# Substitutions in a minibinder against a Kineococcus glyoxalase-family protein

The surface that the binder covered was a stretch of β-strands bordered by loops, on the glyoxalase/bleomycin resistance protein/dioxygenase of Kineococcus radiotolerans. It offered tryptophans, valines, prolines and methionines, interspersed with histidines and charged side chains. The binder was a helical protein of 69 residues.

Target sequence: MTSPSSRGPPTMTMTTTVISVALPVADQDAALAFYTGVLGCELRHDVEVWPGVRMVEVVPPGSRVGLVLLPPDSPLPMAVRLGTSDADAAYERLAGTEGVVLHNEEVLRWDDVPPMFHFSDPDGNHLVYLEEPTTPDDDG

Starting binder sequence: SDAKKEAKKEIEALQKRVLDAVKSKDEKGLREALRELEKIIKKTIEDPKEAEKLLKLIKIASIEMLLAQ

Modelled complex:
């Protein structure tokens, strides 16, 4: 549906990227050894964000997309993390989409953290939109 | 060293405060705990780029857990 708009289509300047994908793993140490040793991934992060909660992220060679290795019962969401150039536009589009469940009533904005919100797709998969710059050269 | 052990204990205590604030949906307490954690991490990690990267990751993870509830 190409409804008339009083403003130009923002989609020409809006981008969506994949930042990372979470994978359920039974043992984070064993998984880390597999991804780094067998698949040749590089370790991006291995951080205990609070007691007993460890975020392990690896990056396959030749990719910029991270793989987040989490226990299935982690309090961190088993989510696909997407980057957007415009979190408000993404939120509004999803709010008007049948089958989507928005987890937050608004885009969260904190100092020094990208604007973000969480949602579930129609199959119940957990996703996060984080707002990031549209180009790598614009990261000043 | 004893200084590193004390810093680790302070970081762990602040991480627990972060988790408690998330569980109680205490946004004000979460902001305070993250500010205190920032001070200790900046004193412990001399490279400011590395300290900033770590702090950003911790903040994002904390907010993701808050929002996932």

All structures and binding outcomes described here came from computation, and none was measured.

At the start, the binder's first helix lay against the target's Trp50, its second against Trp110, and its third across the strands between them. Each step made one substitution in the running best, which was initially this starting design.

## Step 1: Ile60 to Met

Changing Ile60 to Met in the third helix raised computed binding. The isoleucine had rested on the target's Val113 and Pro114, whereas methionine kept Val113 and reached Met116 and Leu130. A longer, flexible side chain probably fitted further into this nonpolar patch. The design became the running best.

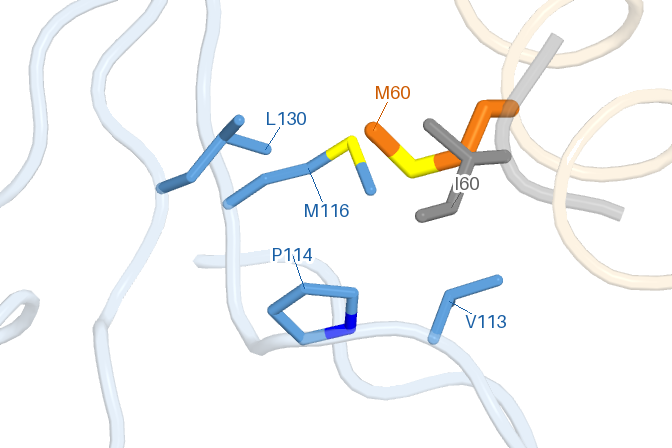
Ile60 to Met near Val113, Pro114, Met116 and Leu130, with the old side chain in gray, the new one in orange and target residues in blue. Here and below, any dashes link polar atoms that lie close in one sampled model; a bond that most other predictions lack is treated as absent in the text.

## Step 2: Arg31 to Phe

Computed binding stayed about level when Arg31, in the second helix, became Phe. Both side chains lay against the target's Trp110, suggesting that an aromatic ring could stand in for arginine's flat end there. Elsewhere, the binder's Gln15 lost its hydrogen bonds to the target backbone. Arg31 was retained.

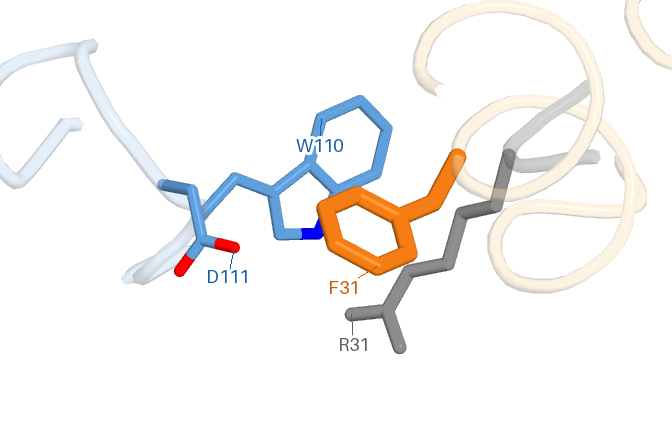
Arg31 to Phe beside the target's Trp110 and Asp111.

## Step 3: Val18 to Ile

Val18 to Ile, in the first helix, made little difference to computed binding. Isoleucine touched the target's Trp50 just as valine had, and its extra carbon found no new partner. The substitution was not kept.

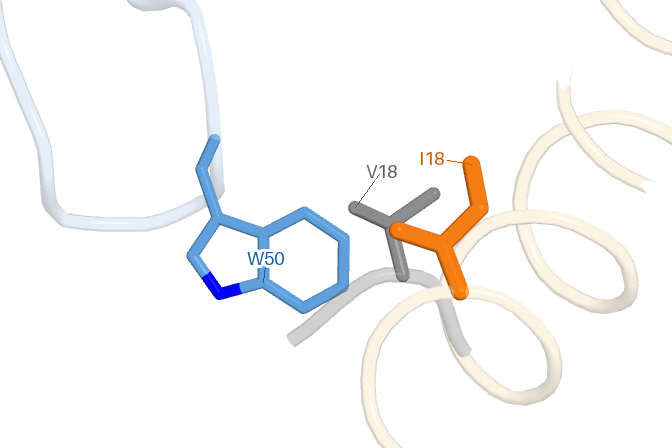
Val18 to Ile next to the target's Trp50.

## Step 4: Leu57 to Arg

With Leu57 changed to Arg in the third helix, computed binding held steady. Arginine preserved leucine's contacts with the target's His45 and Val47 and extended to Met55, but it also brought a positive charge near the target's Arg81. Added packing and charge repulsion may have cancelled out. Leu57 stayed.

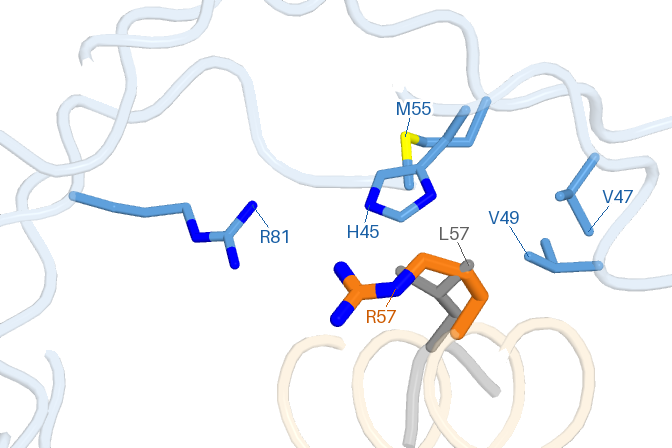
Leu57 to Arg among the target's His45, Val47, Met55 and Arg81.

## Step 5: Leu67 to Ile

Replacing Leu67 with Ile, near the end of the third helix, left computed binding essentially unchanged. Leucine had touched the target's Asn104 and His118 and made a backbone hydrogen bond to His103. Isoleucine kept only His118 of these but picked up Leu108, apparently an even trade. The running best remained the same.

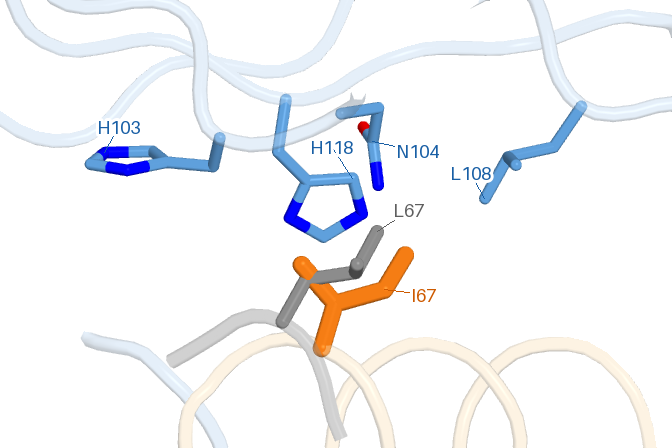
Leu67 to Ile with the target's His103, Asn104, Leu108 and His118.

## Step 6: Met65 to Leu

Computed binding went up sharply with Met65 to Leu in the third helix. Methionine had contacted the target's Trp50, Pro75 and Leu76, and leucine kept Trp50 and Pro75. Nearby, the binder's Gln15 traded a hydrogen bond with Trp50 for one with the Glu48 backbone, and its Leu19 met Trp50 as Val18 drew away.

The contacts alone did not explain so large a gain, though the less flexible leucine may have seated the helix better. Leu65 joined Met60 in the running best.

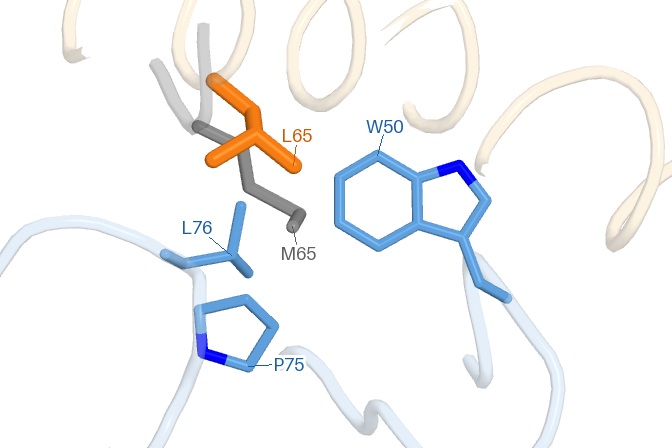
Met65 to Leu against the target's Trp50, Pro75 and Leu76.

## Step 7: Leu19 to His

Leu19 to His, in the first helix, sent computed binding far down. Histidine still touched the target's Trp50, as leucine had, while in the third helix Met60 and Leu67 lost the target's Pro114 and Met116, respectively. A small, polar ring was probably a poorer cover for the tryptophan. The substitution was discarded.

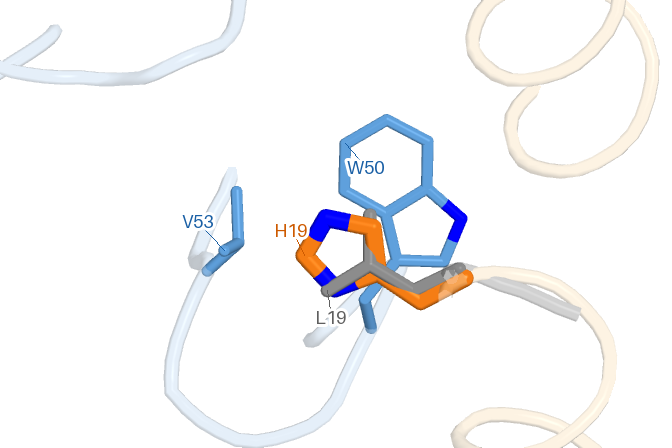
Leu19 to His near the target's Trp50 and Val53.

## Step 8: Ile63 to Val

Shortening Ile63 to Val in the third helix had no clear effect on computed binding. Isoleucine had sat among the target's Leu108, Trp110, Val113 and Met116, and valine gave up only Leu108. The smaller nonpolar side chain seemed to cover enough of this patch, but Ile63 was kept.

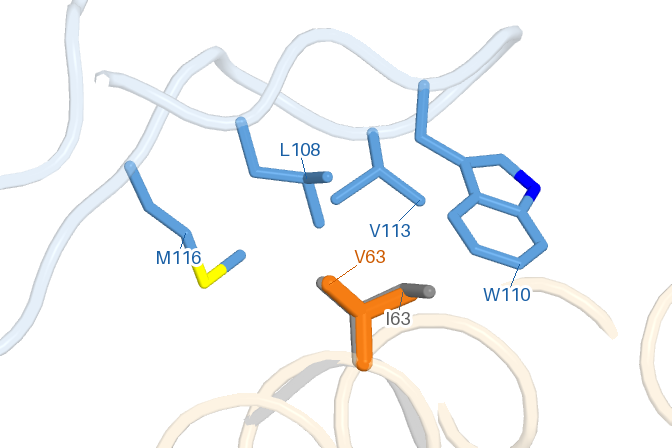
Ile63 to Val amid the target's Leu108, Trp110, Val113 and Met116.

## Step 9: Glu64 to Ile

A steep drop in computed binding followed Glu64 to Ile in the third helix. Glutamate had formed a salt bridge with the target's Arg81. Isoleucine touched Pro77 and His118 instead, and the binder's Leu67 lost its backbone hydrogen bond to the target's Asn104. Nonpolar contact evidently could not replace the charge pair, and Glu64 remained.

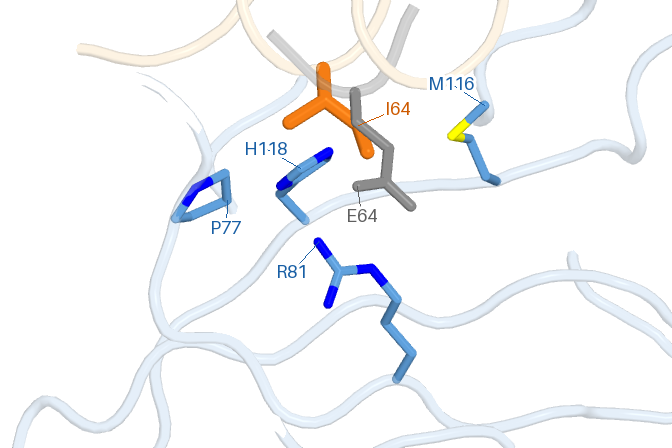
Glu64 to Ile with the target's Pro77, Arg81, Met116 and His118.

## Step 10: Lys56 to Asn

Lys56 to Asn, also in the third helix, left computed binding about where it was. Neither side chain made a lasting contact with the target, so the removed charge probably had little part in the interface. The substitution was not adopted.

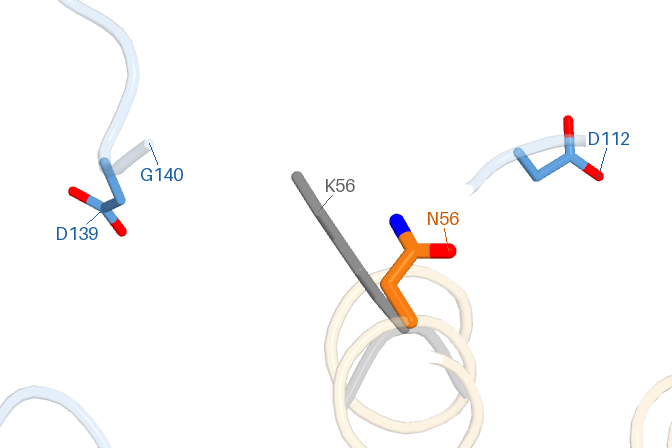
Lys56 to Asn, shown with the target's Asp112, Asp139 and Gly140.

## Step 11: Ala61 to Leu

Computed binding went down when Ala61, in the third helix, grew to Leu. Leucine kept alanine's contacts with the target's Val49 and Trp50 and added Met55 and Leu76. However, the binder's Met60 came away from the target's Val113, Pro114 and Met116. The extra bulk may have shifted the helix, gaining local contact at its neighbour's expense. Ala61 stayed.

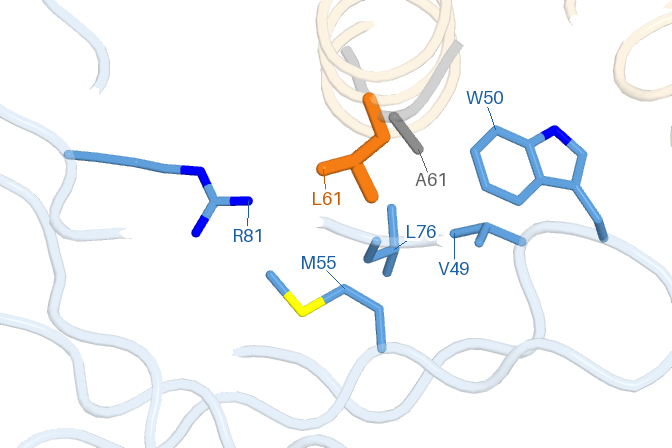
Ala61 to Leu among the target's Val49, Trp50, Met55 and Leu76.

## Step 12: Ile63 to Asp

Ile63 to Asp lowered computed binding greatly. Of isoleucine's partners on the target, aspartate kept Trp110 and lost Leu108, Val113 and Met116. The binder's Leu67 also lost its hold on the target's Asn104 and Met116. Since the similarly sized valine had been tolerated, the likely cause was a charge placed in a nonpolar patch. The running best was unchanged.

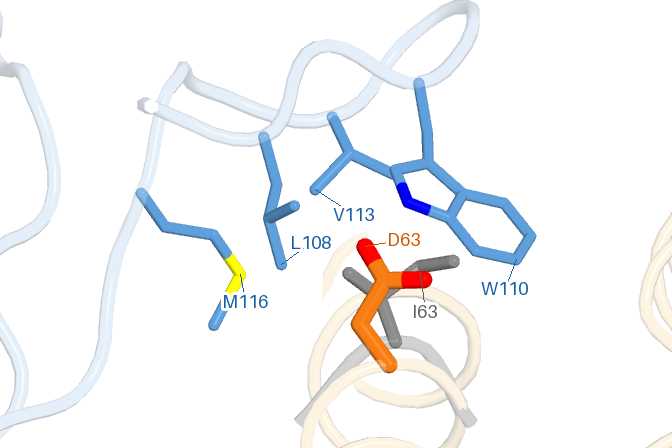
Ile63 to Asp facing the target's Leu108, Trp110, Val113 and Met116.

## Step 13: Glu64 to Tyr

On changing Glu64 to Tyr, computed binding fell a long way. The ring lay against the target's Pro77, His118 and His126, but the salt bridge to Arg81 was gone, and the binder's Ala61 and Leu65 lost the target's Val49 and Pro75, respectively. Together with the isoleucine result, this pointed to the negative charge as what mattered here. Glu64 was again retained.

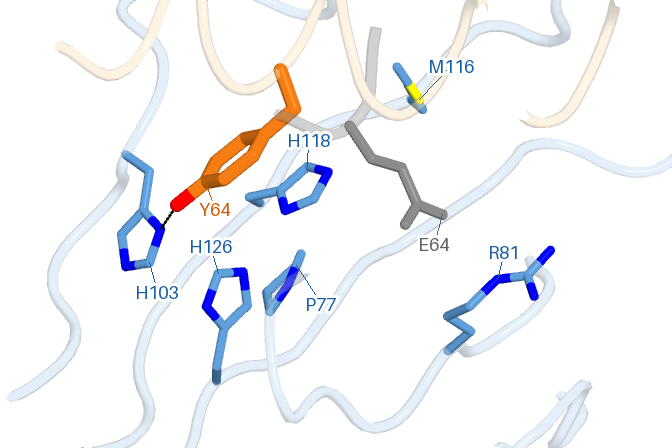
Glu64 to Tyr near the target's Pro77, Arg81, His118 and His126.

## Step 14: Ile58 to Leu

Swapping Ile58 for Leu in the third helix brought computed binding down markedly. Both isomers touched the target's Val49, and the shifts elsewhere were modest, including the binder's Gln15 leaving the target's Pro51. The contacts did not account for the size of the loss. Isoleucine's branching may have mattered for how the binder's helices fitted together, and it was kept.

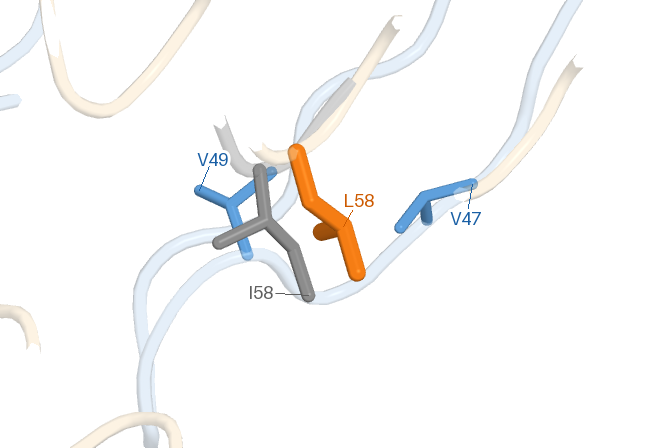
Ile58 to Leu beside the target's Val47 and Val49.

## Step 15: Leu19 to Tyr

Leu19 to Tyr moved computed binding up. Leucine had touched only the target's Trp50, while tyrosine also reached Val53 and Pro75. Histidine had not made that reach, so the benefit probably came from a larger, more hydrophobic ring rather than from aromatic character alone. Tyr19 was carried into the running best alongside Met60 and Leu65.

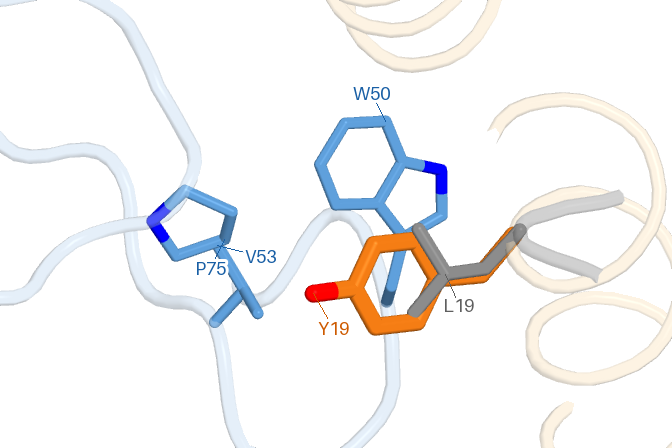
Leu19 to Tyr against the target's Trp50, Val53 and Pro75.

## Step 16: Val18 to Asn

Val18 to Asn reduced computed binding. Valine had only grazed the target's Trp50 in the running best, and asparagine formed a hydrogen bond to it. Yet the binder's Ser62 lost its own hydrogen bond to Trp50, and its Lys16 and Tyr19 lost the target's Pro51 and Val53, respectively. The polar side chain seemed to displace an existing bond and disturb the packing around it. Val18 stayed.

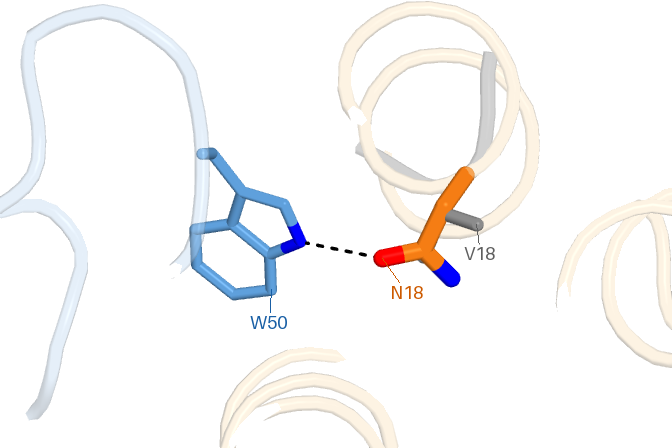
Val18 to Asn beside the target's Trp50.

## Step 17: Arg31 to Leu

Computed binding declined with Arg31 to Leu. In this running best, arginine both lay on the target's Trp110 and formed a salt bridge with Asp111, and leucine kept only the tryptophan contact. Losing the bridge was a plausible cause. Phenylalanine had been tolerated, but in an earlier design where arginine showed no such bridge, and its flat ring may also have suited Trp110 better. Arg31 was kept.

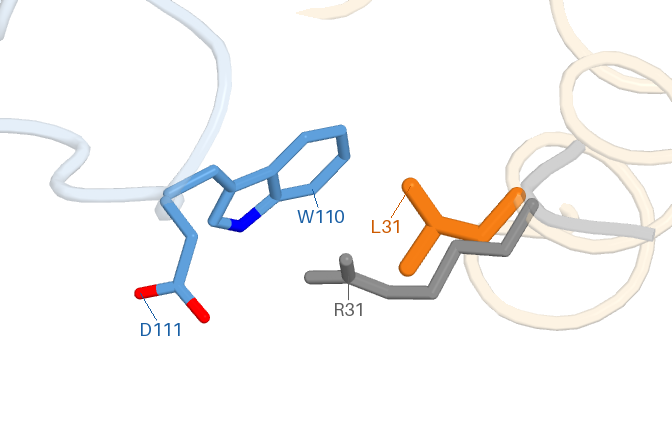
Arg31 to Leu next to the target's Trp110 and Asp111.

## The resulting design

The best design overall came from step 15 and combined Ile60 to Met, Met65 to Leu and Leu19 to Tyr. Its computed binding was far above that of the starting design, and its interface was predicted with confidence.

Final binder sequence: SDAKKEAKKEIEALQKRVYDAVKSKDEKGLREALRELEKIIKKTIEDPKEAEKLLKLIKMASIELLLAQ

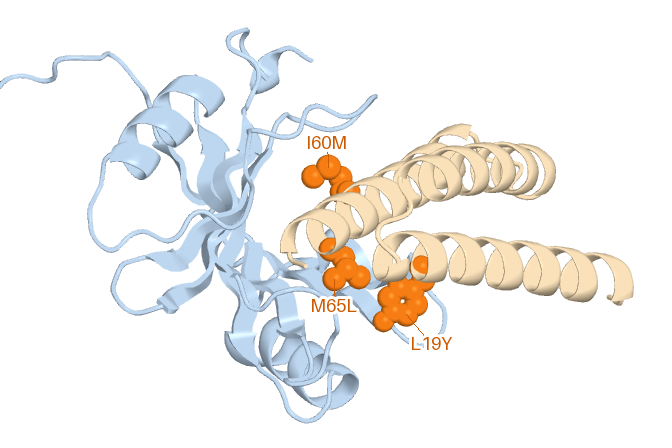
The whole final complex, with the target in pale blue, the binder in pale orange and the side chains that differ from the start as orange spheres.

## What this target wanted from a binder

The predictions favored close, largely nonpolar cover around the target's Trp50 and Pro75: a large ring at binder position 19, leucine at 65 and a small alanine at 61. Isoleucine at 58 suited the spot beside the target's Val49. The binder's Gln15 and Ser62 added hydrogen bonds in this region, although neither was varied.

On the other side, the predictions favored methionine at binder position 60 and isoleucine or valine at 63, against the target's Val113 and Met116. They also favored glutamate at 64, paired with the target's Arg81, and arginine over leucine at 31, beside Trp110 and Asp111. Binder positions 56, 57 and 67 each tolerated the one alternative tried.

The changes to avoid, by these predictions, were the polar histidine at 19 and asparagine at 18, a negative charge at 63, loss of the charge at 64, added bulk at 61 and even the conservative leucine at 58. New contacts tended to raise computed binding only when they left the neighbouring packing and the salt bridge to the target's Arg81 in place.